User: The target is the flagellar protein FliL from Ferrimonas: MHSQGSNRKQLTRSLVILAAVAGGSYWAGTQTAQWWQQDDQRTAMTPAAHFHKLDRFVISIPGEQYQHYVQLELAIKSESAEFSDVLTQAEPLVRNGLMHLFSKKHYEELSQLQDLNGLQNEVKVLLADTLQRNGYPNQIDEVLFTRLVVQ

The starting minibinder is: SEEEEILARGAFMQIVSDMFFFKGQIRRSDPEGAREVQRTFDETVPAALEAIDAEDPERLFRVVEEARRRLRGIKRAVALRAAA

The predicted pose of the binder on its target:
Amino acid sequence: MHSQGSNRKQLTRSLVILAAVAGGSYWAGTQTAQWWQQDDQRTAMTPAAHFHKLDRFVISIPGEQYQHYVQLELAIKSESAEFSDVLTQAEPLVRNGLMHLFSKKHYEELSQLQDLNGLQNEVKVLLADTLQRNGYPNQIDEVLFTRLVVQ
Amino acid sequence: SEEEEILARGAFMQIVSDMFFFKGQIRRSDPEGAREVQRTFDETVPAALEAIDAEDPERLFRVVEEARRRLRGIKRAVALRAAA
């Protein structure tokens, strides 16, 4: 028969540890906790996700004094298996949209990209708008970059 | 599989971006920590590219997981120094 007595000692020790961590984490704060909470558990996810890989794009972008080149590879995550057919049919529109978006970026912004999630969301919004304007269903759940090389 | 490769390369992209972000955050306040992040980056990228060239997503996941572990250790050390 299990006893509840040991739980009180664990709670007391947990409170002391929490106070010490809260004191140490208080000013390092939510920043550190947010990074720890961003550990990804994507592999144990809900019903089938479908990934639609796009071929590599090479895009010329402006730099401080020279043009630079971006090699971009990405995949589009969707719950719809049929969305790959949409992306295949709309590939020229997707390609043009991506080239237009990235042509407005500067080398300095991309060479040490600090906000991948922000850029992926920017692409997601662009592609969603592009598909809808051209009469395609928007079934994009996520945009995942699998290569971003700035030369 | 193709899905594994996509997920492994996405994880690699994410850890690289996380390293750039954290390095930028601490560059002035903890330059030693910033150098440790840079060293982690310098060692991670070649290993990841080898795994990508080998088309070995399990190897790439292991490289990414090691980089994550190293980055967490650096973050912990930085937080402790800043709390002192």

All structures and binding outcomes here are predictions from modelling, not measurements.

If the binder adopts R9->V, is it worth keeping?

Model: No, predicted binding declines sharply. R9, in the binder's first helix, forms a salt bridge with target E73 and rests against target T146, hydrogen-bonding to its backbone. Valine's side chain can make neither bond, which may be why the mutant cannot be placed reliably on FliL.

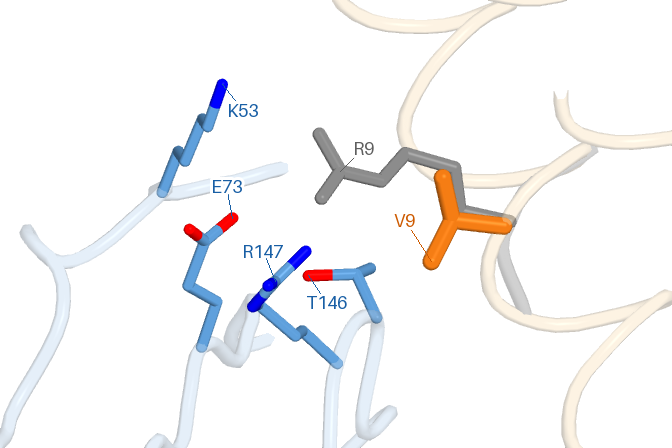
R9->V is shown with the old side chain in gray, the new one in orange, and target K53, E73, T146 and R147 in blue. Dashes in these pictures mark polar contacts in a single prediction; the description keeps to bonds found in a majority of the models.

User: Judge the R27->Y mutant: does binding drop?

Model: Yes, it is predicted to drop, and the binding position becomes uncertain. R27, further along the same helix, has no consistent contact with the target, so the contacts do not explain this loss.

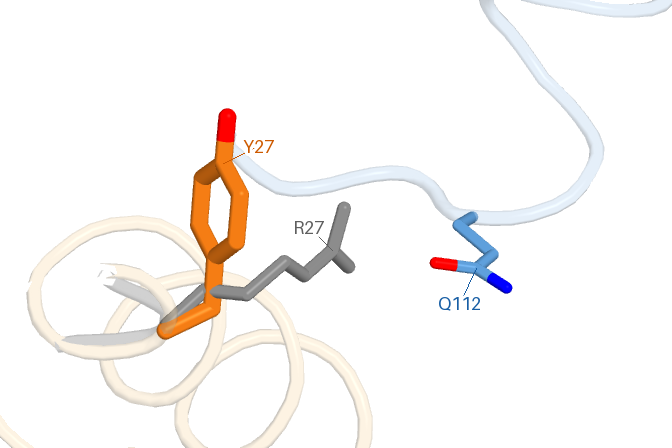
R27->Y is shown with target Q112.

User: Does R9->F make this a better binder?

Model: No, a far worse one in the prediction, with no dependable bound arrangement. Phenylalanine offers more bulk than valine but still cannot bond to target E73 or T146. Together, these mutants suggest that arginine's charge and hydrogen bonding matter here.

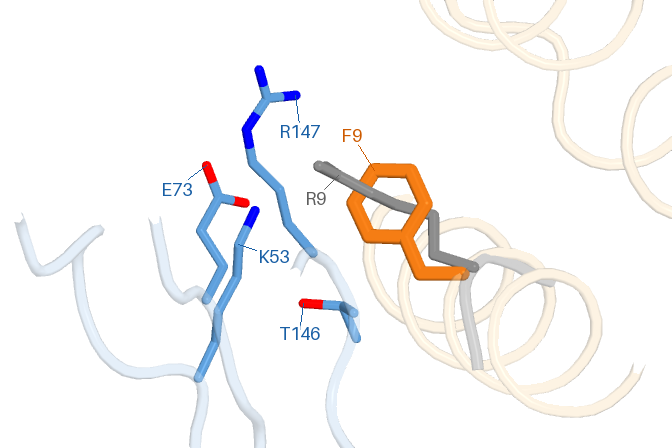
R9->F is shown with target K53, E73, T146 and R147.

User: How does E3->M affect the thermodynamic favourability of binding?

Model: Computed favourability falls steeply. Binder E3, near the start of the helix, lies against target F51. Methionine could in principle suit an aromatic neighbour, but the modelled complex is too uncertain to show what goes wrong.

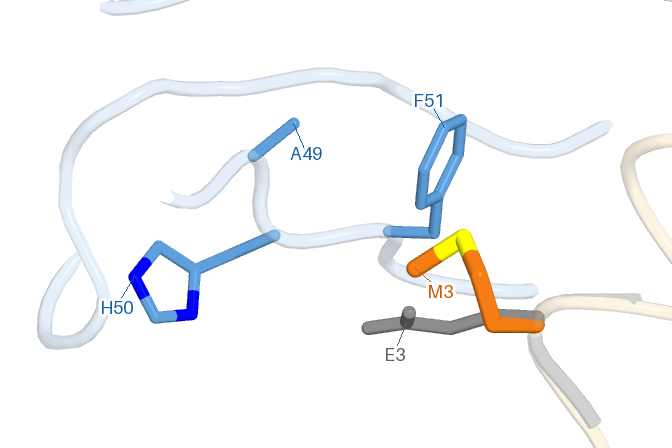
E3->M is shown with target A49, H50 and F51.

User: Summarise the binding consequence of F21->R.

Model: Enhanced binding is predicted, and this mutant replaces the starting design as the reference. Binder F21 only leans on target Q114. Arginine keeps that contact and adds a hydrogen bond to the Q114 backbone as the binder shifts. This loop probably suits a long hydrogen-bond donor better than a nonpolar ring.

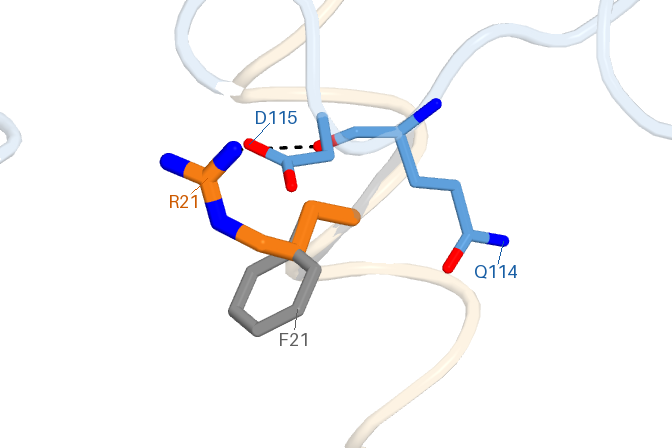
F21->R is shown with target Q114 and D115.

User: If E3->M is added to this new reference, is it worth keeping?

Model: No, predicted binding again declines greatly. E3 meets target F51 in the reference, whereas the methionine mutant has no trustworthy placement. Having R21 in the binder does not rescue the substitution.

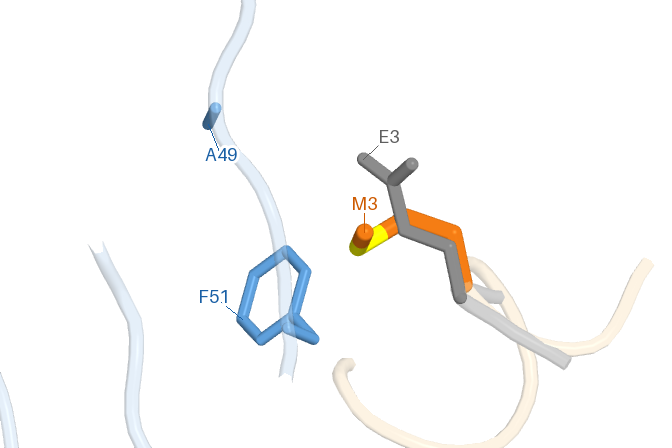
E3->M is shown with target A49 and F51.

User: Judge F20->N: does binding to the target drop?

Model: No, predicted binding climbs, so N20 joins R21 in the reference. Binder F20 sits against target Q112 and L113, while asparagine hydrogen-bonds to the L113 backbone. The binder moves, and its S17 gives up a bond to that same backbone. A small amide seems to match the loop's exposed backbone well enough to justify the trade.

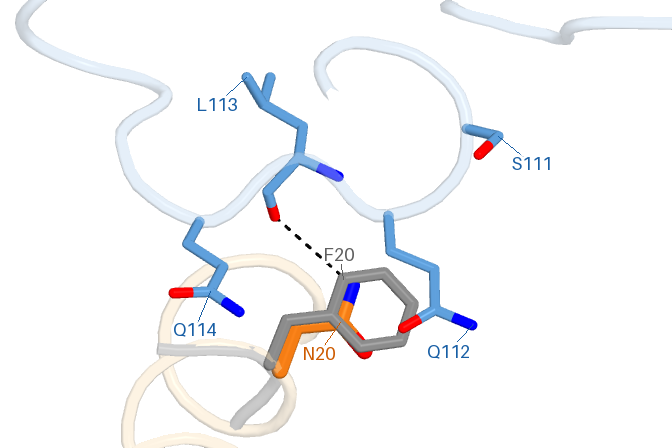
F20->N is shown with target S111, Q112, L113 and Q114.

User: Does R21->G make it a better binder?

Model: No, it is expected to be a much worse one. Glycine only grazes target Q114, losing arginine's packing and backbone hydrogen bond. The binder shifts, and its N20 also loses the bond to target L113, suggesting that R21 helps hold its neighbour in place. Glycine may also loosen the helix.

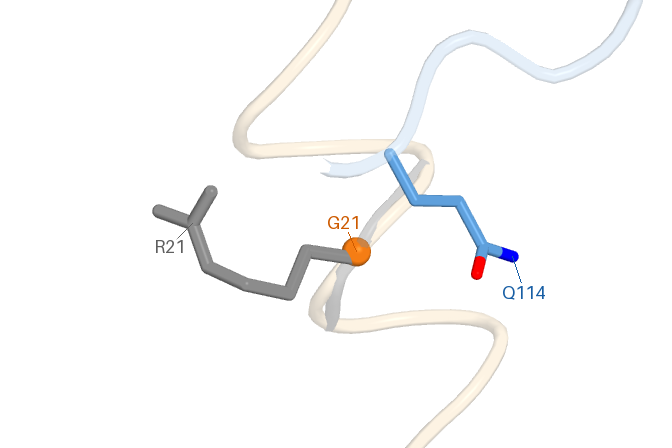
R21->G is shown with target Q114.

User: How is the favourability of binding affected by M13->I?

Model: It goes down in the prediction. Binder M13 nestles against target L116 and the strand residues F145, T146, R147 and L148. Isoleucine keeps all of these but L148, and although the shifted binder brings its I6 against target T146, that does not compensate. Methionine's longer, flexible chain probably reaches across this patch better.

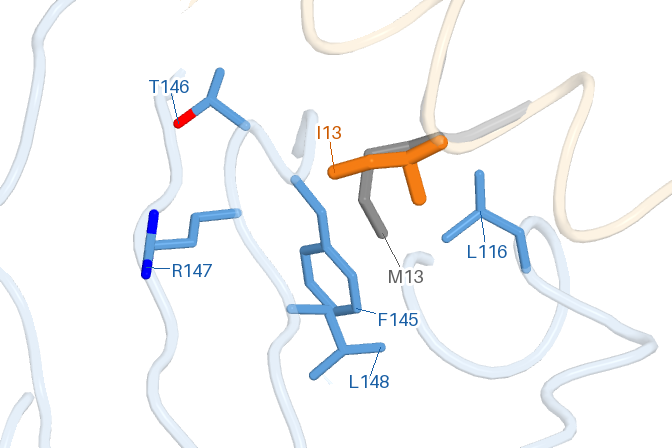
M13->I is shown with target L116 and F145 through L148.

User: Summarise what G10->S does to binding.

Model: Predicted binding is enhanced, and S10 is carried forward with N20 and R21. Binder G10 just brushes target F145. Serine lightly touches target L144, F145 and T146 as the binder resettles. Such faint contacts do not clearly explain the gain, though serine might fill a small gap or steady the helix.

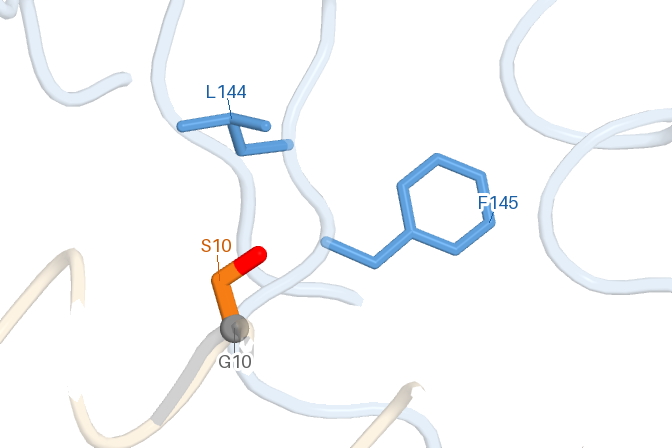
G10->S is shown with target L144 and F145.

User: Would S17->T be worth keeping for binding purposes?

Model: No, modelled binding declines with it. In the reference, binder S17 hydrogen-bonds to the backbone of target Q114 and L116. Threonine presses against Q114, D115 and L116 without those bonds, and binder M13 loses touch with target L148. The added methyl group may keep the hydroxyl from lining up with the loop.

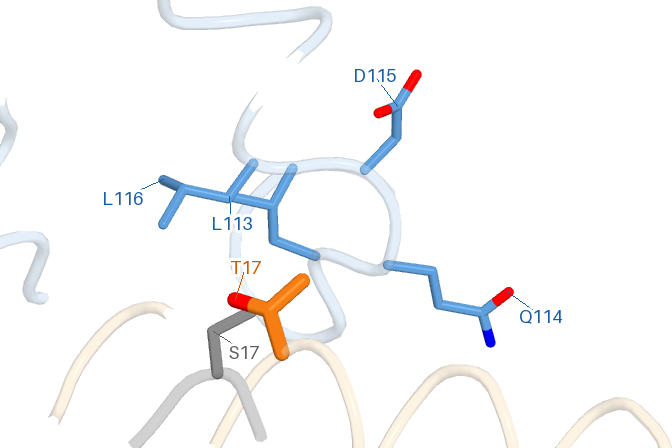
S17->T is shown with target L113, Q114, D115 and L116.

User: Judge the E3->I mutant: does binding drop?

Model: No, predicted binding holds about steady, and the reference keeps E3. Isoleucine lies against target F51 as glutamate does, with a shift of the binder. The negative charge therefore seems dispensable, at least in this background, which leaves methionine's poor showing unexplained.

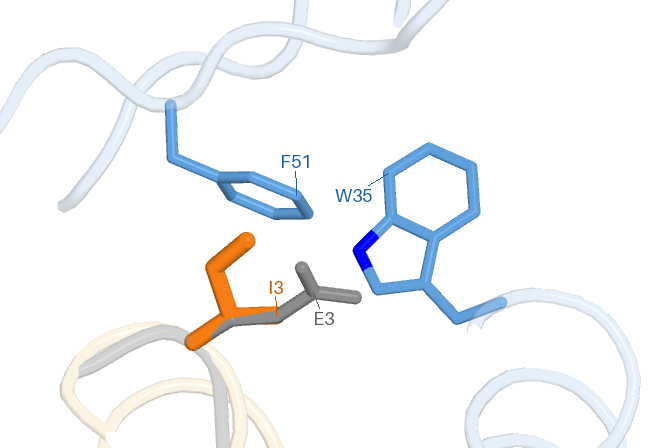
E3->I is shown with target W35 and F51.

User: Does S17->N give a better binder?

Model: No, a far worse one is predicted. Asparagine contacts target Q114 and L116 and keeps serine's hydrogen bond to the L116 backbone, but bonds to the backbone of D115 in place of Q114 as the binder moves. Taken with threonine, this suggests that the site has little room for anything larger than serine, even a group that can hydrogen-bond.

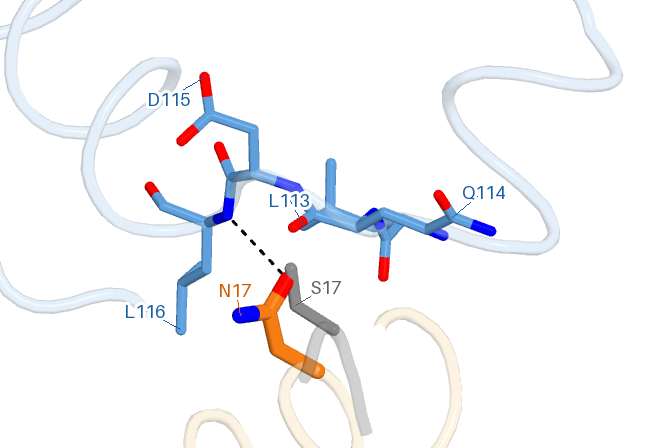
S17->N is shown with target L113, Q114, D115 and L116.

User: What does G24->T do to the favourability of binding?

Model: Computed favourability is essentially unaffected, so G24 stays. Glycine scarcely reaches target Q114, whereas threonine rests against it and hydrogen-bonds to it. In the shifted complex, binder S17 also gains a bond to the target D115 backbone. These additions bring no clear benefit, perhaps because they replace similar bonds to water.

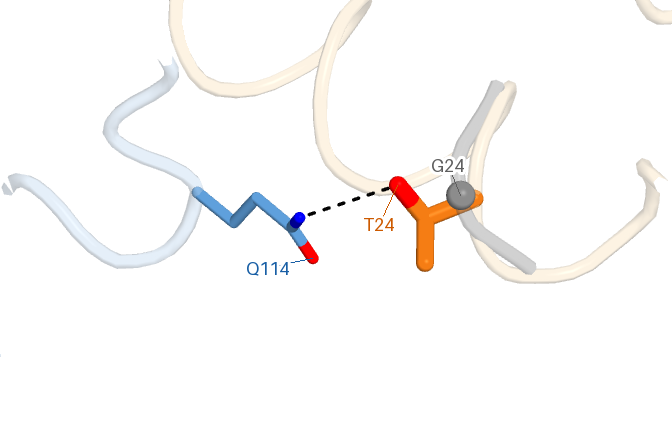
G24->T is shown with target Q114.

User: Summarise the binding consequence of E2->K.

Model: Predicted binding is about unaltered, and the reference keeps E2. That glutamate only skims target K53, and lysine makes similarly faint contact with target F51 and K53 after the binder shifts. The position is probably too peripheral for a charge reversal to matter much.

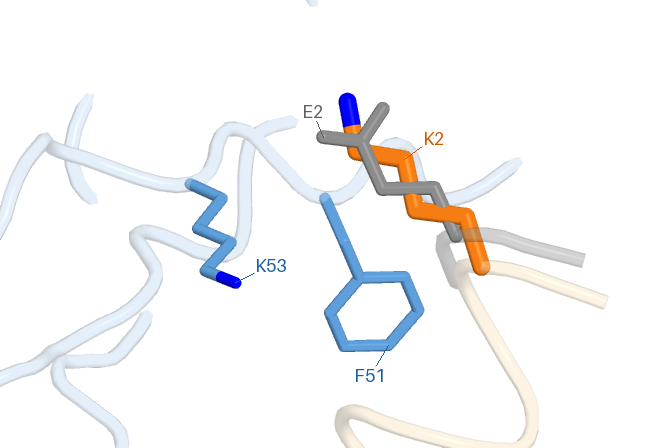
E2->K is shown with target F51 and K53.

User: If L7->E is adopted, is it worth keeping?

Model: No, binding is expected to decline. Binder L7 lies against target F51, and glutamate still reaches that ring in the shifted complex. A carboxylate is costly to pull out of water, so it is likely a poorer partner for this part of the ring than leucine.

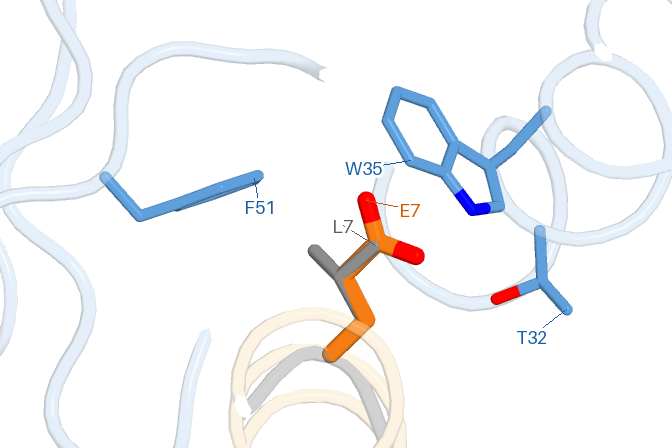
L7->E is shown with target T32, W35 and F51.

User: Judge I6->L: does binding drop?

Model: Yes, predicted binding drops. Binder I6 fits against F51 and A75 on the target's strands. Leucine leaves both for target T146, and the binder repositions. Since these side chains are alike in size and hydrophobicity, isoleucine's branching near the backbone is the likely advantage.

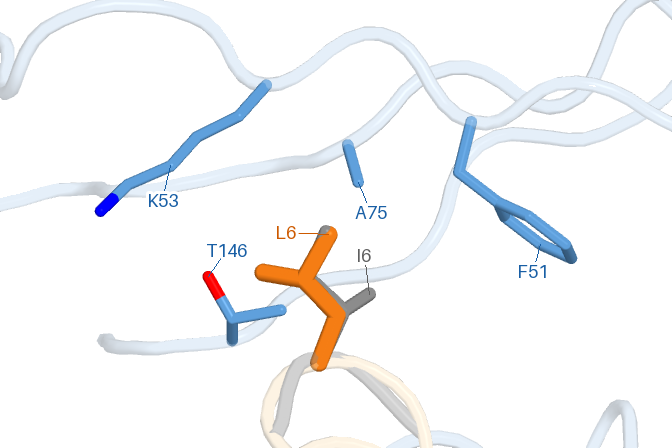
I6->L is shown with target F51, K53, A75 and T146.

User: Does E2->W make this a better binder?

Model: No, a worse one according to the prediction. Where E2 hardly meets target K53, tryptophan settles against target F51 and the binder shifts. The added contact does not explain the decline, though the bulky ring may disturb how the binder's neighbouring residues sit around F51.

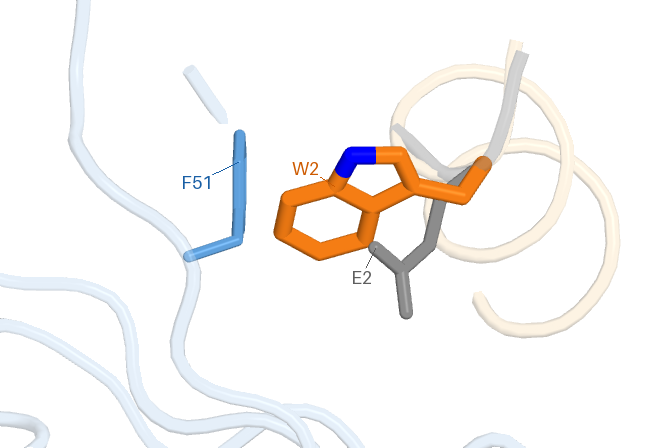
E2->W is shown with target F51.

User: Which design comes out best overall?

Model: The G10->S/F20->N/F21->R mutant, which has a confidently modelled interface and is predicted to bind far better than the starting design.

Its sequence is: SEEEEILARSAFMQIVSDMNRFKGQIRRSDPEGAREVQRTFDETVPAALEAIDAEDPERLFRVVEEARRRLRGIKRAVALRAAA

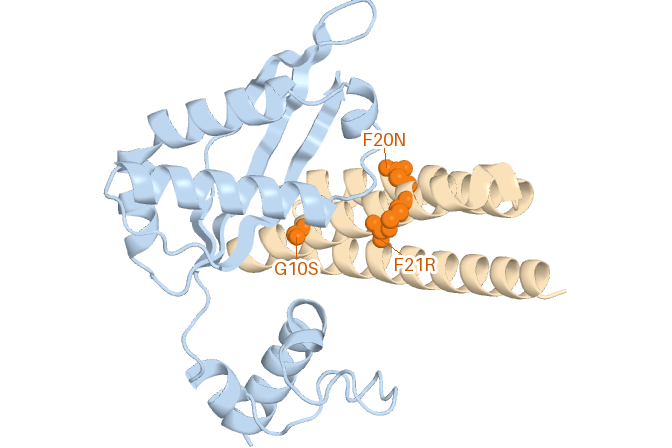
The whole complex shows the target in pale blue and the binder in pale orange, with the G10->S/F20->N/F21->R side chains as orange spheres.

User: What does this target want from a binder?

Model: The predictions favour a helix that brings well-shaped hydrophobic side chains to the target's strands and hydrogen-bonding ones to its loop. On the strands, binder I6 and L7 cover target F51, with I6 also reaching A75. Binder R9 supplies a long, positive side chain for target E73 and the T146 backbone. The flexible binder M13 spans target L116 and F145 through L148, while binder Q14, which is not varied, also meets L116.

Along the loop, they favour polar groups that reach the target's backbone: a small serine at binder position 17 for Q114 and the nearby helical L116, asparagine at 20 for L113, and arginine at 21 for Q114. Serine is also preferred to glycine at binder position 10.

They argue against nonpolar replacements for R9, reshaping I6 or M13, an acid at 7, enlarging S17, glycine at 21, tryptophan at 2 and methionine at 3. Lysine at 2, isoleucine at 3 and threonine at 24 are tolerated without clear gain, so extra contact alone is no reason to expect tighter binding.